# Shaping a nanobody against a zinc-ribbon protein

The target is a zinc-ribbon domain-containing protein from Lachnospiraceae, possibly one domain of a longer chain.

Target sequence: MAEINDALGAKEYLTEMRKKFDKTMAPEMKAAMKEAINALDLQISQSPDITGDGYAPGTDQIVYDTWHCPNCGCSYEYPDDTHDFCPACGQAIRWPQEDS

The site combines a helical surface carrying many charged residues with the strands and loops of a cysteine-rich region. The binder is a nanobody, numbered sequentially along its chain rather than by an antibody convention.

Starting nanobody: QVQLQESGGGLVQAGGSLRLTCALSERSISDYRTGWFRQPPGKEREFVASLSANGKVTHYTDSVKGRFTISRDNAENTLYLQMNSLKTEDTAVYYCAASDFYDIRDEYLVDYWGQGTQVTVSS

Predicted starting complex, target first:
Amino acid sequence: MAEINDALGAKEYLTEMRKKFDKTMAPEMKAAMKEAINALDLQISQSPDITGDGYAPGTDQIVYDTWHCPNCGCSYEYPDDTHDFCPACGQAIRWPQEDS
Amino acid sequence: QVQLQESGGGLVQAGGSLRLTCALSERSISDYRTGWFRQPPGKEREFVASLSANGKVTHYTDSVKGRFTISRDNAENTLYLQMNSLKTEDTAVYYCAASDFYDIRDEYLVDYWGQGTQVTVSS
């Protein structure tokens, strides 16, 4: 049995247990696992959707000035109002890196 | 509990289009993450598309990106799947899905299912 040492591993384990025991698991346990899985999902980082609909003056280059939470879709100013976690829903945000 | 009823399936030629409809009842569509799955002949049911409860976030499986569009109408309490540029490999029973999980892409995280509607794409 592999060790569980991060949110992704924990979510995968609980999801598999819910699948394996679906027919025999008590409803209270299923409900508790649902809440736990959703809480773990918020800790698994996701890339934001970075958008824009304006152009830099005198060019055809789009100005990317908005980002959206990948879980709840709330909008924030990019890059000035960026966060490691969405202020609205708590979703962990994975910011892009230049050297990738 | 929320009930889901699919319609709009049928026979269509490759390259054609079809629009699937899922009517929700008993509960509001905006209370759930919703989506579409499909089961090709002789295969496991697989994720197609999802829409967040507030309607702002969509996900698509790679094989349908650019061809399929998930949307909804809150006033009609109805979920849609617009399927364009259909291919024979899109042939399947299509299921409407609803759930309280954030990650609906795994069928074991789906709480409620419709009965399914057959889509057949002929060459």

All structures and binding outcomes here are computed predictions, and none has been measured. Each candidate is compared with the reference, the best design so far, which at first is the starting nanobody.

## 1. Positions 100, 103 and 106

What happens when D100S, D103W and D106K replace three CDR3 aspartates? The candidate is expected to be a much weaker binder. In the reference, Asp100 and Asp103 form salt bridges with target Lys34 and Lys11, while Asp106 grazes target Thr15. The candidate cannot be placed reliably, perhaps because it sheds negative charge beside those lysines.

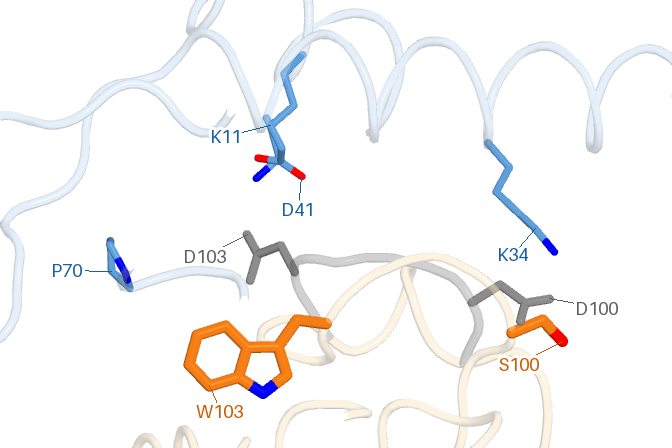
D103W and D100S, overlaid on the reference pose near target Lys11, Lys34 and Asp41, with old side chains gray, new ones orange and target residues blue. Throughout, dashed lines are the polar contacts of just the one model drawn; the text counts only contacts that most of the models share.

## 2. Positions 33 and 102

How does R33I in CDR1 fare alongside Y102N in CDR3? The prediction is a weaker binder. Arg33 hydrogen-bonds to target Asn71, which nonpolar isoleucine cannot do. Asn102 keeps the tyrosine's backbone hydrogen bond to target Asn38 but loses its packing against target Leu42. Binder Asp100 also loses its bond to Asn38.

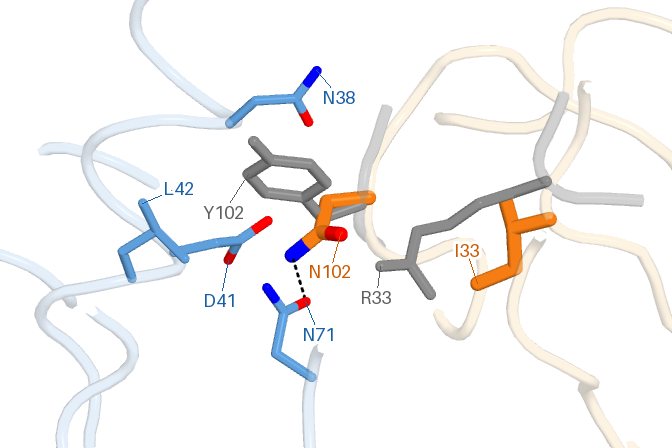
Y102N and R33I beside target Asn38, Leu42 and Asn71.

## 3. Positions 108 and 111

What do Y108G and D111E do to CDR3? A much weaker binder is expected, with no dependable pose. Tyr108 rests against target Lys19, and Asp111 pairs with target Arg18 and Lys34. Glutamate keeps the charge but reaches farther, while glycine removes a side chain and loosens the backbone. Either could be responsible.

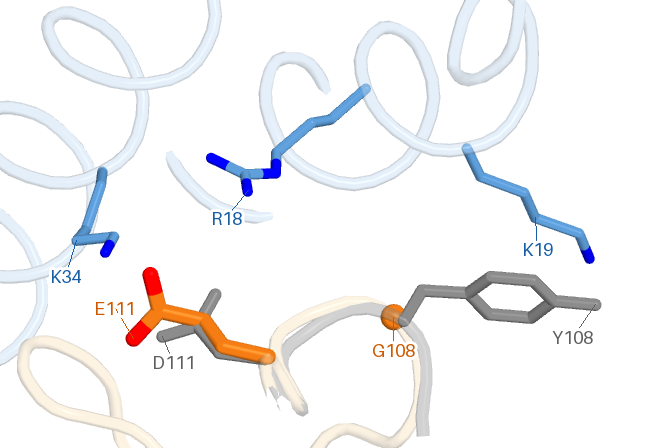
D111E and Y108G, overlaid on the reference pose near target Arg18, Lys19 and Lys34.

## 4. Positions 33 and 102

And if R33I is paired with Y102R? This candidate is expected to bind more weakly. Ile33 again has no steady partner. Arg102 keeps the backbone bond to target Asn38 and lies against target Leu42, but no longer packs against Asn38 as tyrosine does.

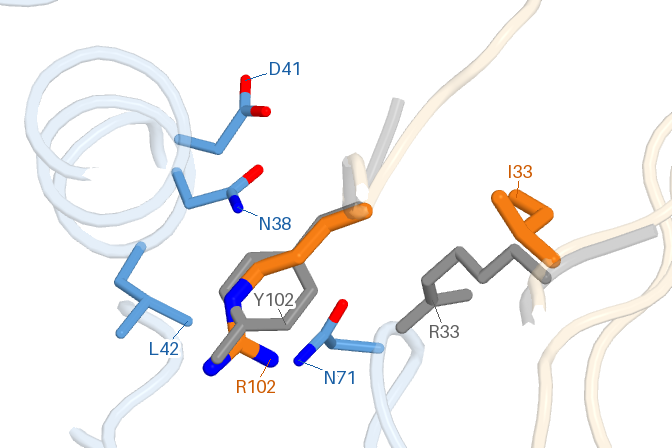
Y102R and R33I beside target Asn38, Leu42 and Asn71.

## 5. Positions 33 and 102

What about R33K with Y102S? Predicted binding is weaker. Lysine retains the positive charge yet only brushes target Asn71, and little Ser102 hardly reaches target Asn38. Binder Asp100 also stops packing against target Lys34, so the interface thins in several places.

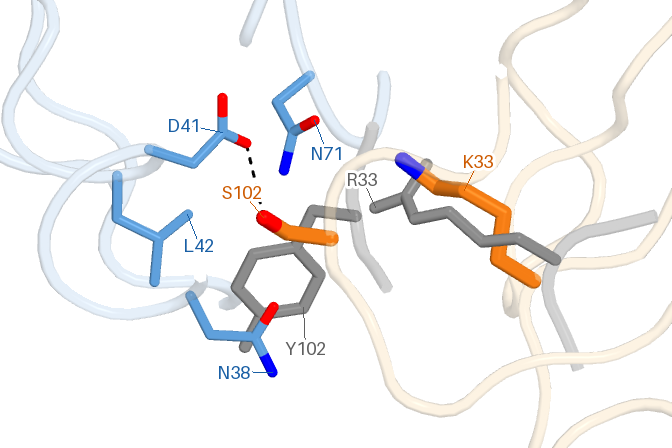
Y102S and R33K beside target Asn38, Leu42 and Asn71.

## 6. Positions 103 and 106

Binder Asp103 sits near both target Lys11 and target Asp41, so what follows from D103R with D106S? The candidate is expected to be a far weaker binder, and its placement is uncertain. Arginine might suit Asp41, but it gives up the salt bridge to Lys11 and may repel it. Losing Asp106, which only skims target Thr15, removes further negative charge.

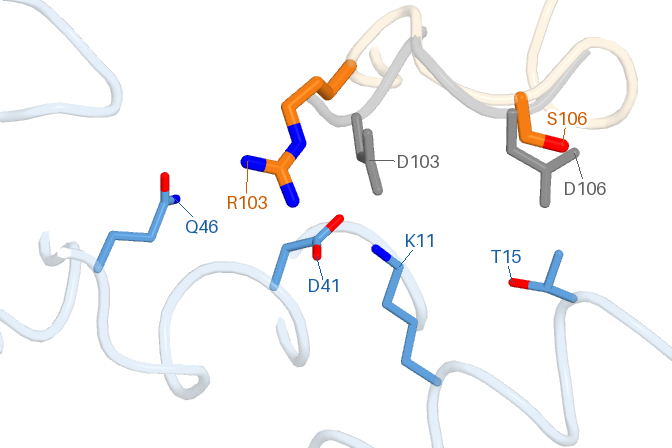
D103R and D106S, overlaid on the reference pose near target Lys11, Thr15 and Asp41.

## 7. Positions 54 and 111

How does the nanobody respond to N54I in CDR2 plus D111K? It is expected to bind much more weakly, and no reliable pose emerges. Isoleucine cannot reproduce the side-chain hydrogen bonding of Asn54, whose partner is the backbone of target Cys72. Lys111 would face target Arg18 and Lys34, probably turning attraction into repulsion.

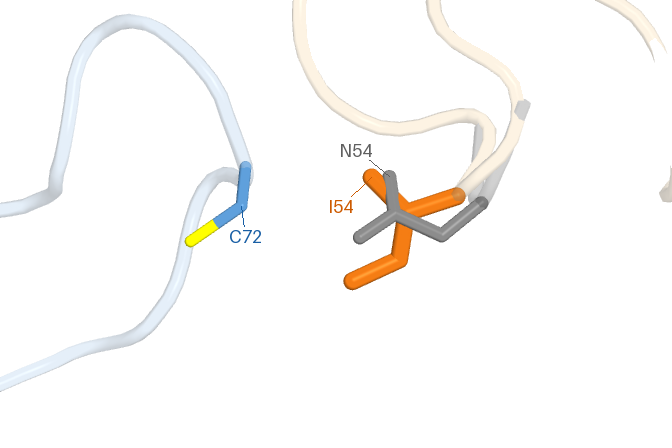
N54I, overlaid on the reference pose beside target Cys72.

## 8. Positions 101 and 108

What comes of F101S and Y108G, which remove two aromatic rings from CDR3? A far weaker binder is predicted, without a trustworthy pose. Phe101 lies against target Arg18, Lys34 and Ile37, and Tyr108 against target Lys19. Lysine and arginine have long hydrocarbon stems that rings can cover, so lost packing is a plausible cause.

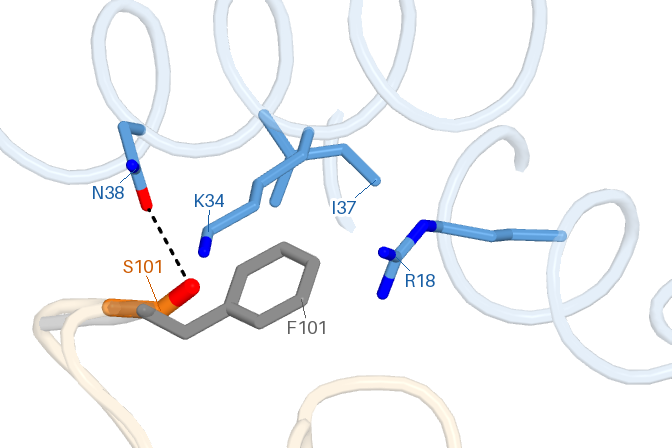
F101S with target Arg18, Lys34, Ile37 and Asn38.

## 9. Positions 52, 100 and 102

Where do S52T in CDR2, D100H and Y102D lead? The candidate is expected to be a weaker binder. The pose shifts: His100 has no steady contact, and Asp102 takes over the salt bridge to target Lys34. Thr52 packs against target Cys72 and Gly73, whereas serine only grazes Asn71. These gains apparently fail to offset the losses, which include binder Phe101's contact with target Arg18.

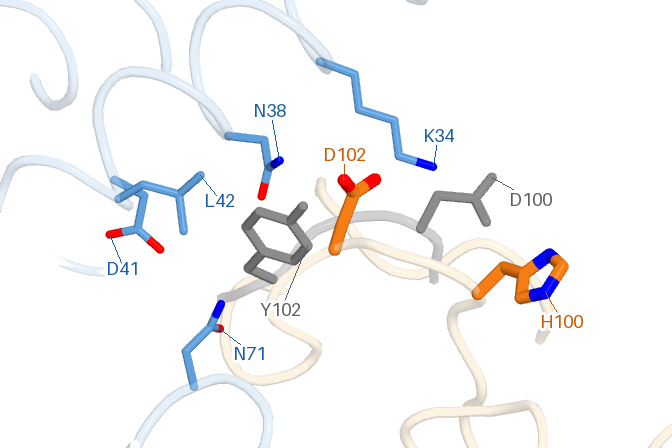
Y102D and D100H near target Lys34, Asn38 and Leu42.

## 10. Positions 108 and 109

What is the effect of Y108H with L109P? Binding is expected to be much weaker, with no convincing placement. Tyr108 covers target Lys19, while Leu109 packs against target Thr15 and Ile37. Proline shortens that hydrophobic reach and constrains the backbone, which may distort CDR3, though histidine's share is unknown.

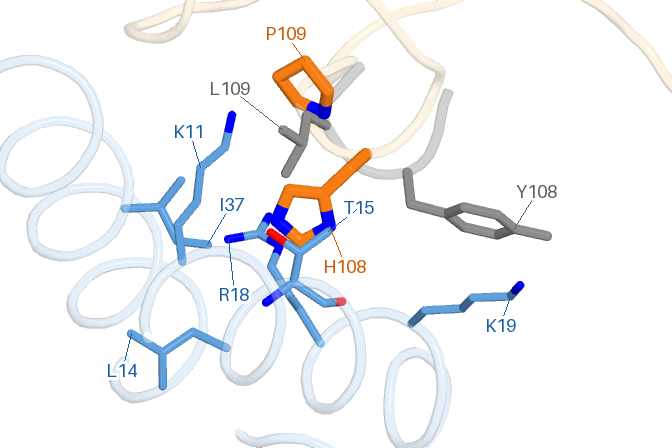
L109P and Y108H, overlaid on the reference pose near target Thr15, Lys19 and Ile37.

## 11. Positions 59 and 111

How do H59L in CDR2 and D111W fare together? They are expected to make a much weaker binder, with an unresolved pose. His59 makes only glancing contact with target Pro70, but bulky, neutral tryptophan cannot replace Asp111's salt bridges to target Arg18 and Lys34. That seems the likelier cause.

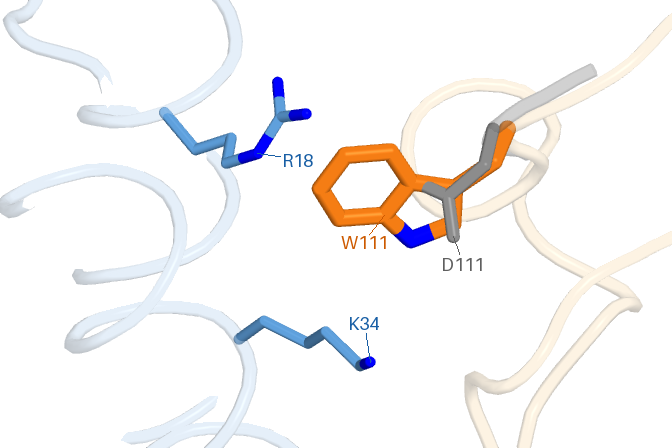
D111W beside target Arg18 and Lys34.

## 12. Positions 102 and 108

What happens with Y102L and Y108S? Expected binding is about the same. Leu102 reproduces the tyrosine's contacts with target Asn38 and Leu42, and Ser108 still touches target Lys19, so neither position seems to require a ring. Binder Arg33 loses its hydrogen bonds to target Asn71. The reference stays.

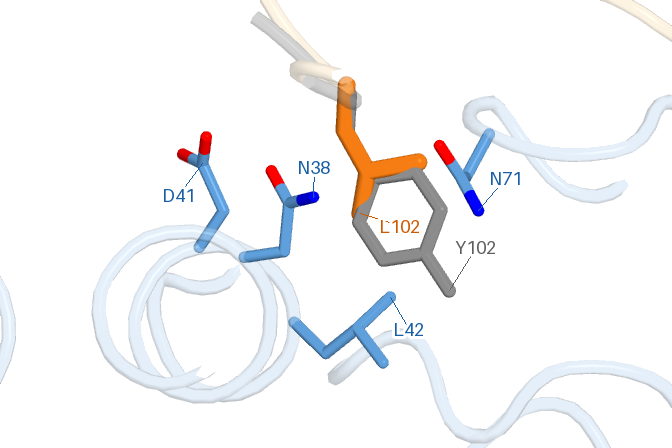
Y102L near target Asn38, Asp41 and Leu42.

## 13. Positions 33 and 108

And R33Q with Y108W? The candidate is expected to be a comparable binder and is not carried forward. Gln33 loses hold of target Asn71, while the broader Trp108 extends from target Lys19 to Asp22. The effects may cancel, or Arg33's bonds may matter little, as the previous candidate also suggests.

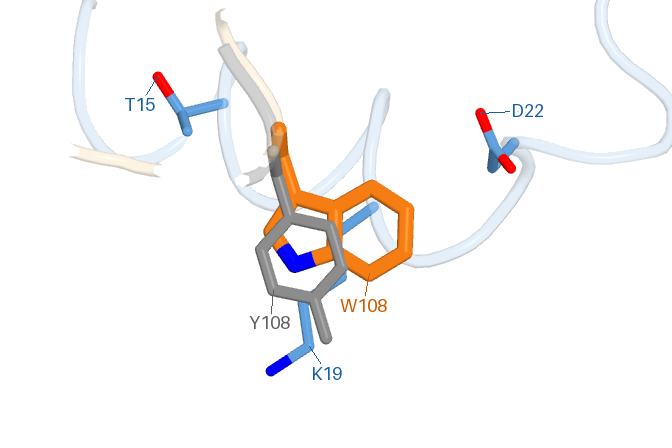
Y108W near target Thr15, Lys19 and Asp22.

## 14. Positions 101, 102 and 106

What do F101Y, Y102G and D106N bring to CDR3? This candidate is expected to be a stronger binder and becomes the reference. The pose shifts, taking the ring at 101 from target Arg18 and Ile37 to Glu35 and Asn38, still against Lys34. Tyr101 hydrogen-bonds to Glu35 and, through its backbone, to Lys34. Gly102 and Asn106 make little contact, though glycine's flexibility may permit the move.

Elsewhere, framework Glu44 gains a salt bridge to target Lys19, and binder Asn54 switches its backbone partner from target Cys72 to Gly73. No single substitution can be given the credit.

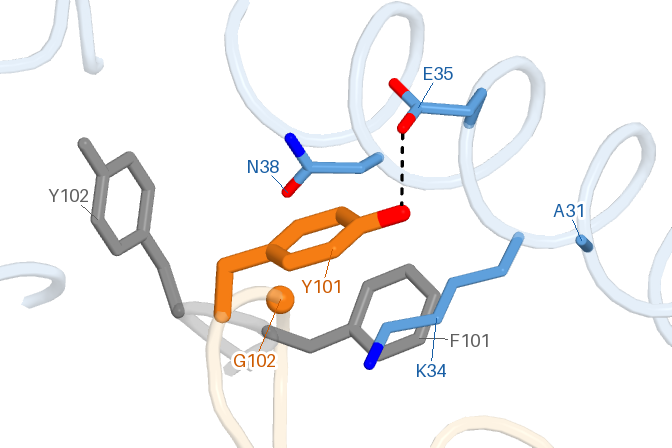
F101Y and Y102G, with the old binder overlaid on the new pose, near target Lys34, Glu35 and Asn38.

## 15. Positions 52 and 101

What if S52T is combined with Y101F, restoring phenylalanine? A stronger binder is expected, and both substitutions pass into the reference. Threonine's extra methyl group turns light contact with target Cys72 and Gly73 into packing. Phe101 loses the hydrogen bond to target Glu35 but keeps the other contacts, suggesting that the hydroxyl is dispensable. Binder Arg33 regains its bond to the backbone of target Asn71. S52T also appears in candidate 9, so any benefit may depend on its companions.

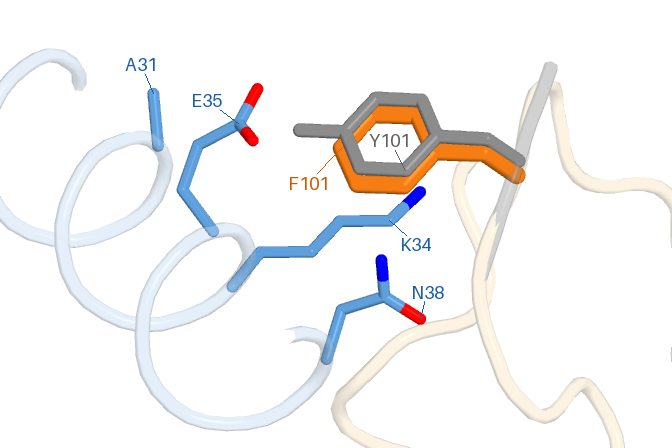
Y101F beside target Lys34, Glu35 and Asn38.

## 16. Positions 52, 102 and 103

How does this reference take T52G, G102R and D103E? The result is expected to be a much weaker binder, lacking a credible pose. Glycine removes Thr52's packing against target Cys72 and Gly73. Arginine adds bulk near target Asn38, and glutamate lengthens an acid already close to target Asp41. Any of these could contribute.

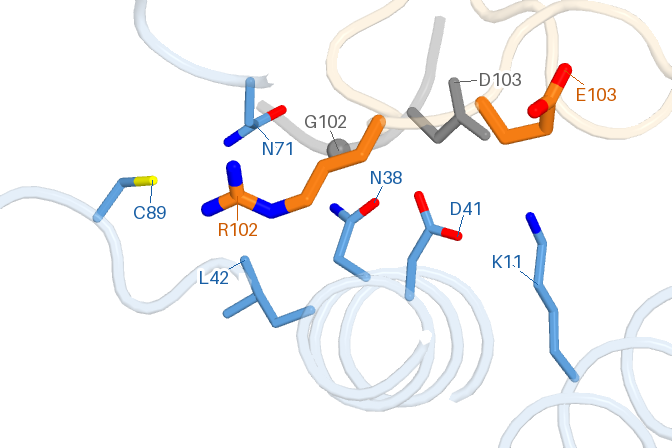
G102R and D103E near target Lys11, Asn38 and Asp41.

## 17. Positions 54 and 101

What follows from N54S with F101R? The candidate is predicted to be a weaker binder, so the reference stands. Ser54 preserves the asparagine's contacts with target Gly73. Arg101 gains a salt bridge to target Glu35 but gives up the ring's packing, and binder residues 99, 101 and 109 lose their hydrogen bonds to target Lys34. The new charge pair seems poor compensation.

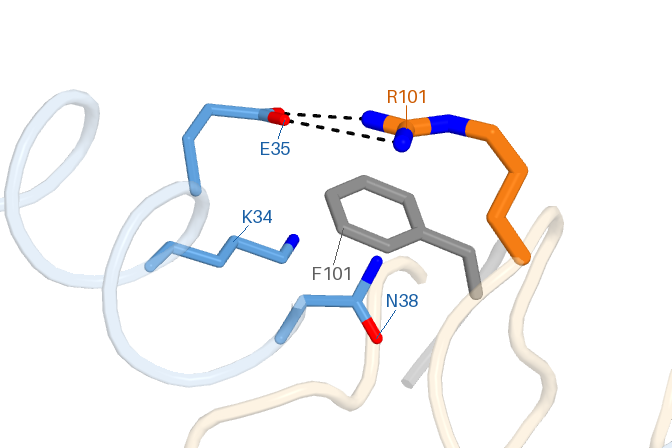
F101R beside target Lys34, Glu35 and Asn38.

## What this target wants

The best design is candidate 15, which carries S52T, Y102G and D106N. It is expected to be a much stronger binder than the starting nanobody, although its modelled interface is only moderately confident.

Final nanobody: QVQLQESGGGLVQAGGSLRLTCALSERSISDYRTGWFRQPPGKEREFVASLTANGKVTHYTDSVKGRFTISRDNAENTLYLQMNSLKTEDTAVYYCAASDFGDIRNEYLVDYWGQGTQVTVSS

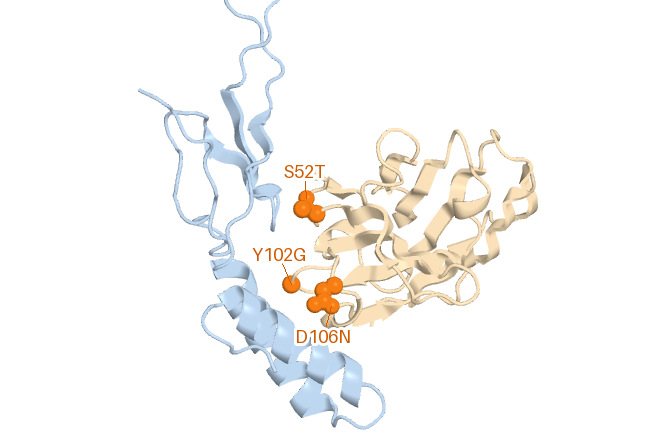
The final complex, with the target pale blue, the binder pale orange and side chains that differ from the start as orange spheres.

The predictions favor a CDR3 gathered around target Lys34, with an aromatic ring at binder position 101, hydrophobic Leu109, hydrogen-bonding Ser99 and negatively charged Asp111. In this pose they favor glycine at 102 and asparagine at 106, which now hydrogen-bonds to target Thr15. Position 108 accepts serine or tryptophan in the earlier pose, and framework Glu44 complements target Lys19.

Against the cysteine-rich region, they favor compact Thr52 for packing and a small polar residue at 54 to bond with the backbone of target Gly73. Binder Arg33 reaches target Asn71 but appears less essential.

The predictions disfavor losing the ring at 101, proline at 109, glycine at 108, and replacing Asp111 or Asp103, even with glutamate. Asp103's final contacts do not explain that preference, since it sits beside target Asp41. Because every candidate combines substitutions, each of these lessons remains an inference.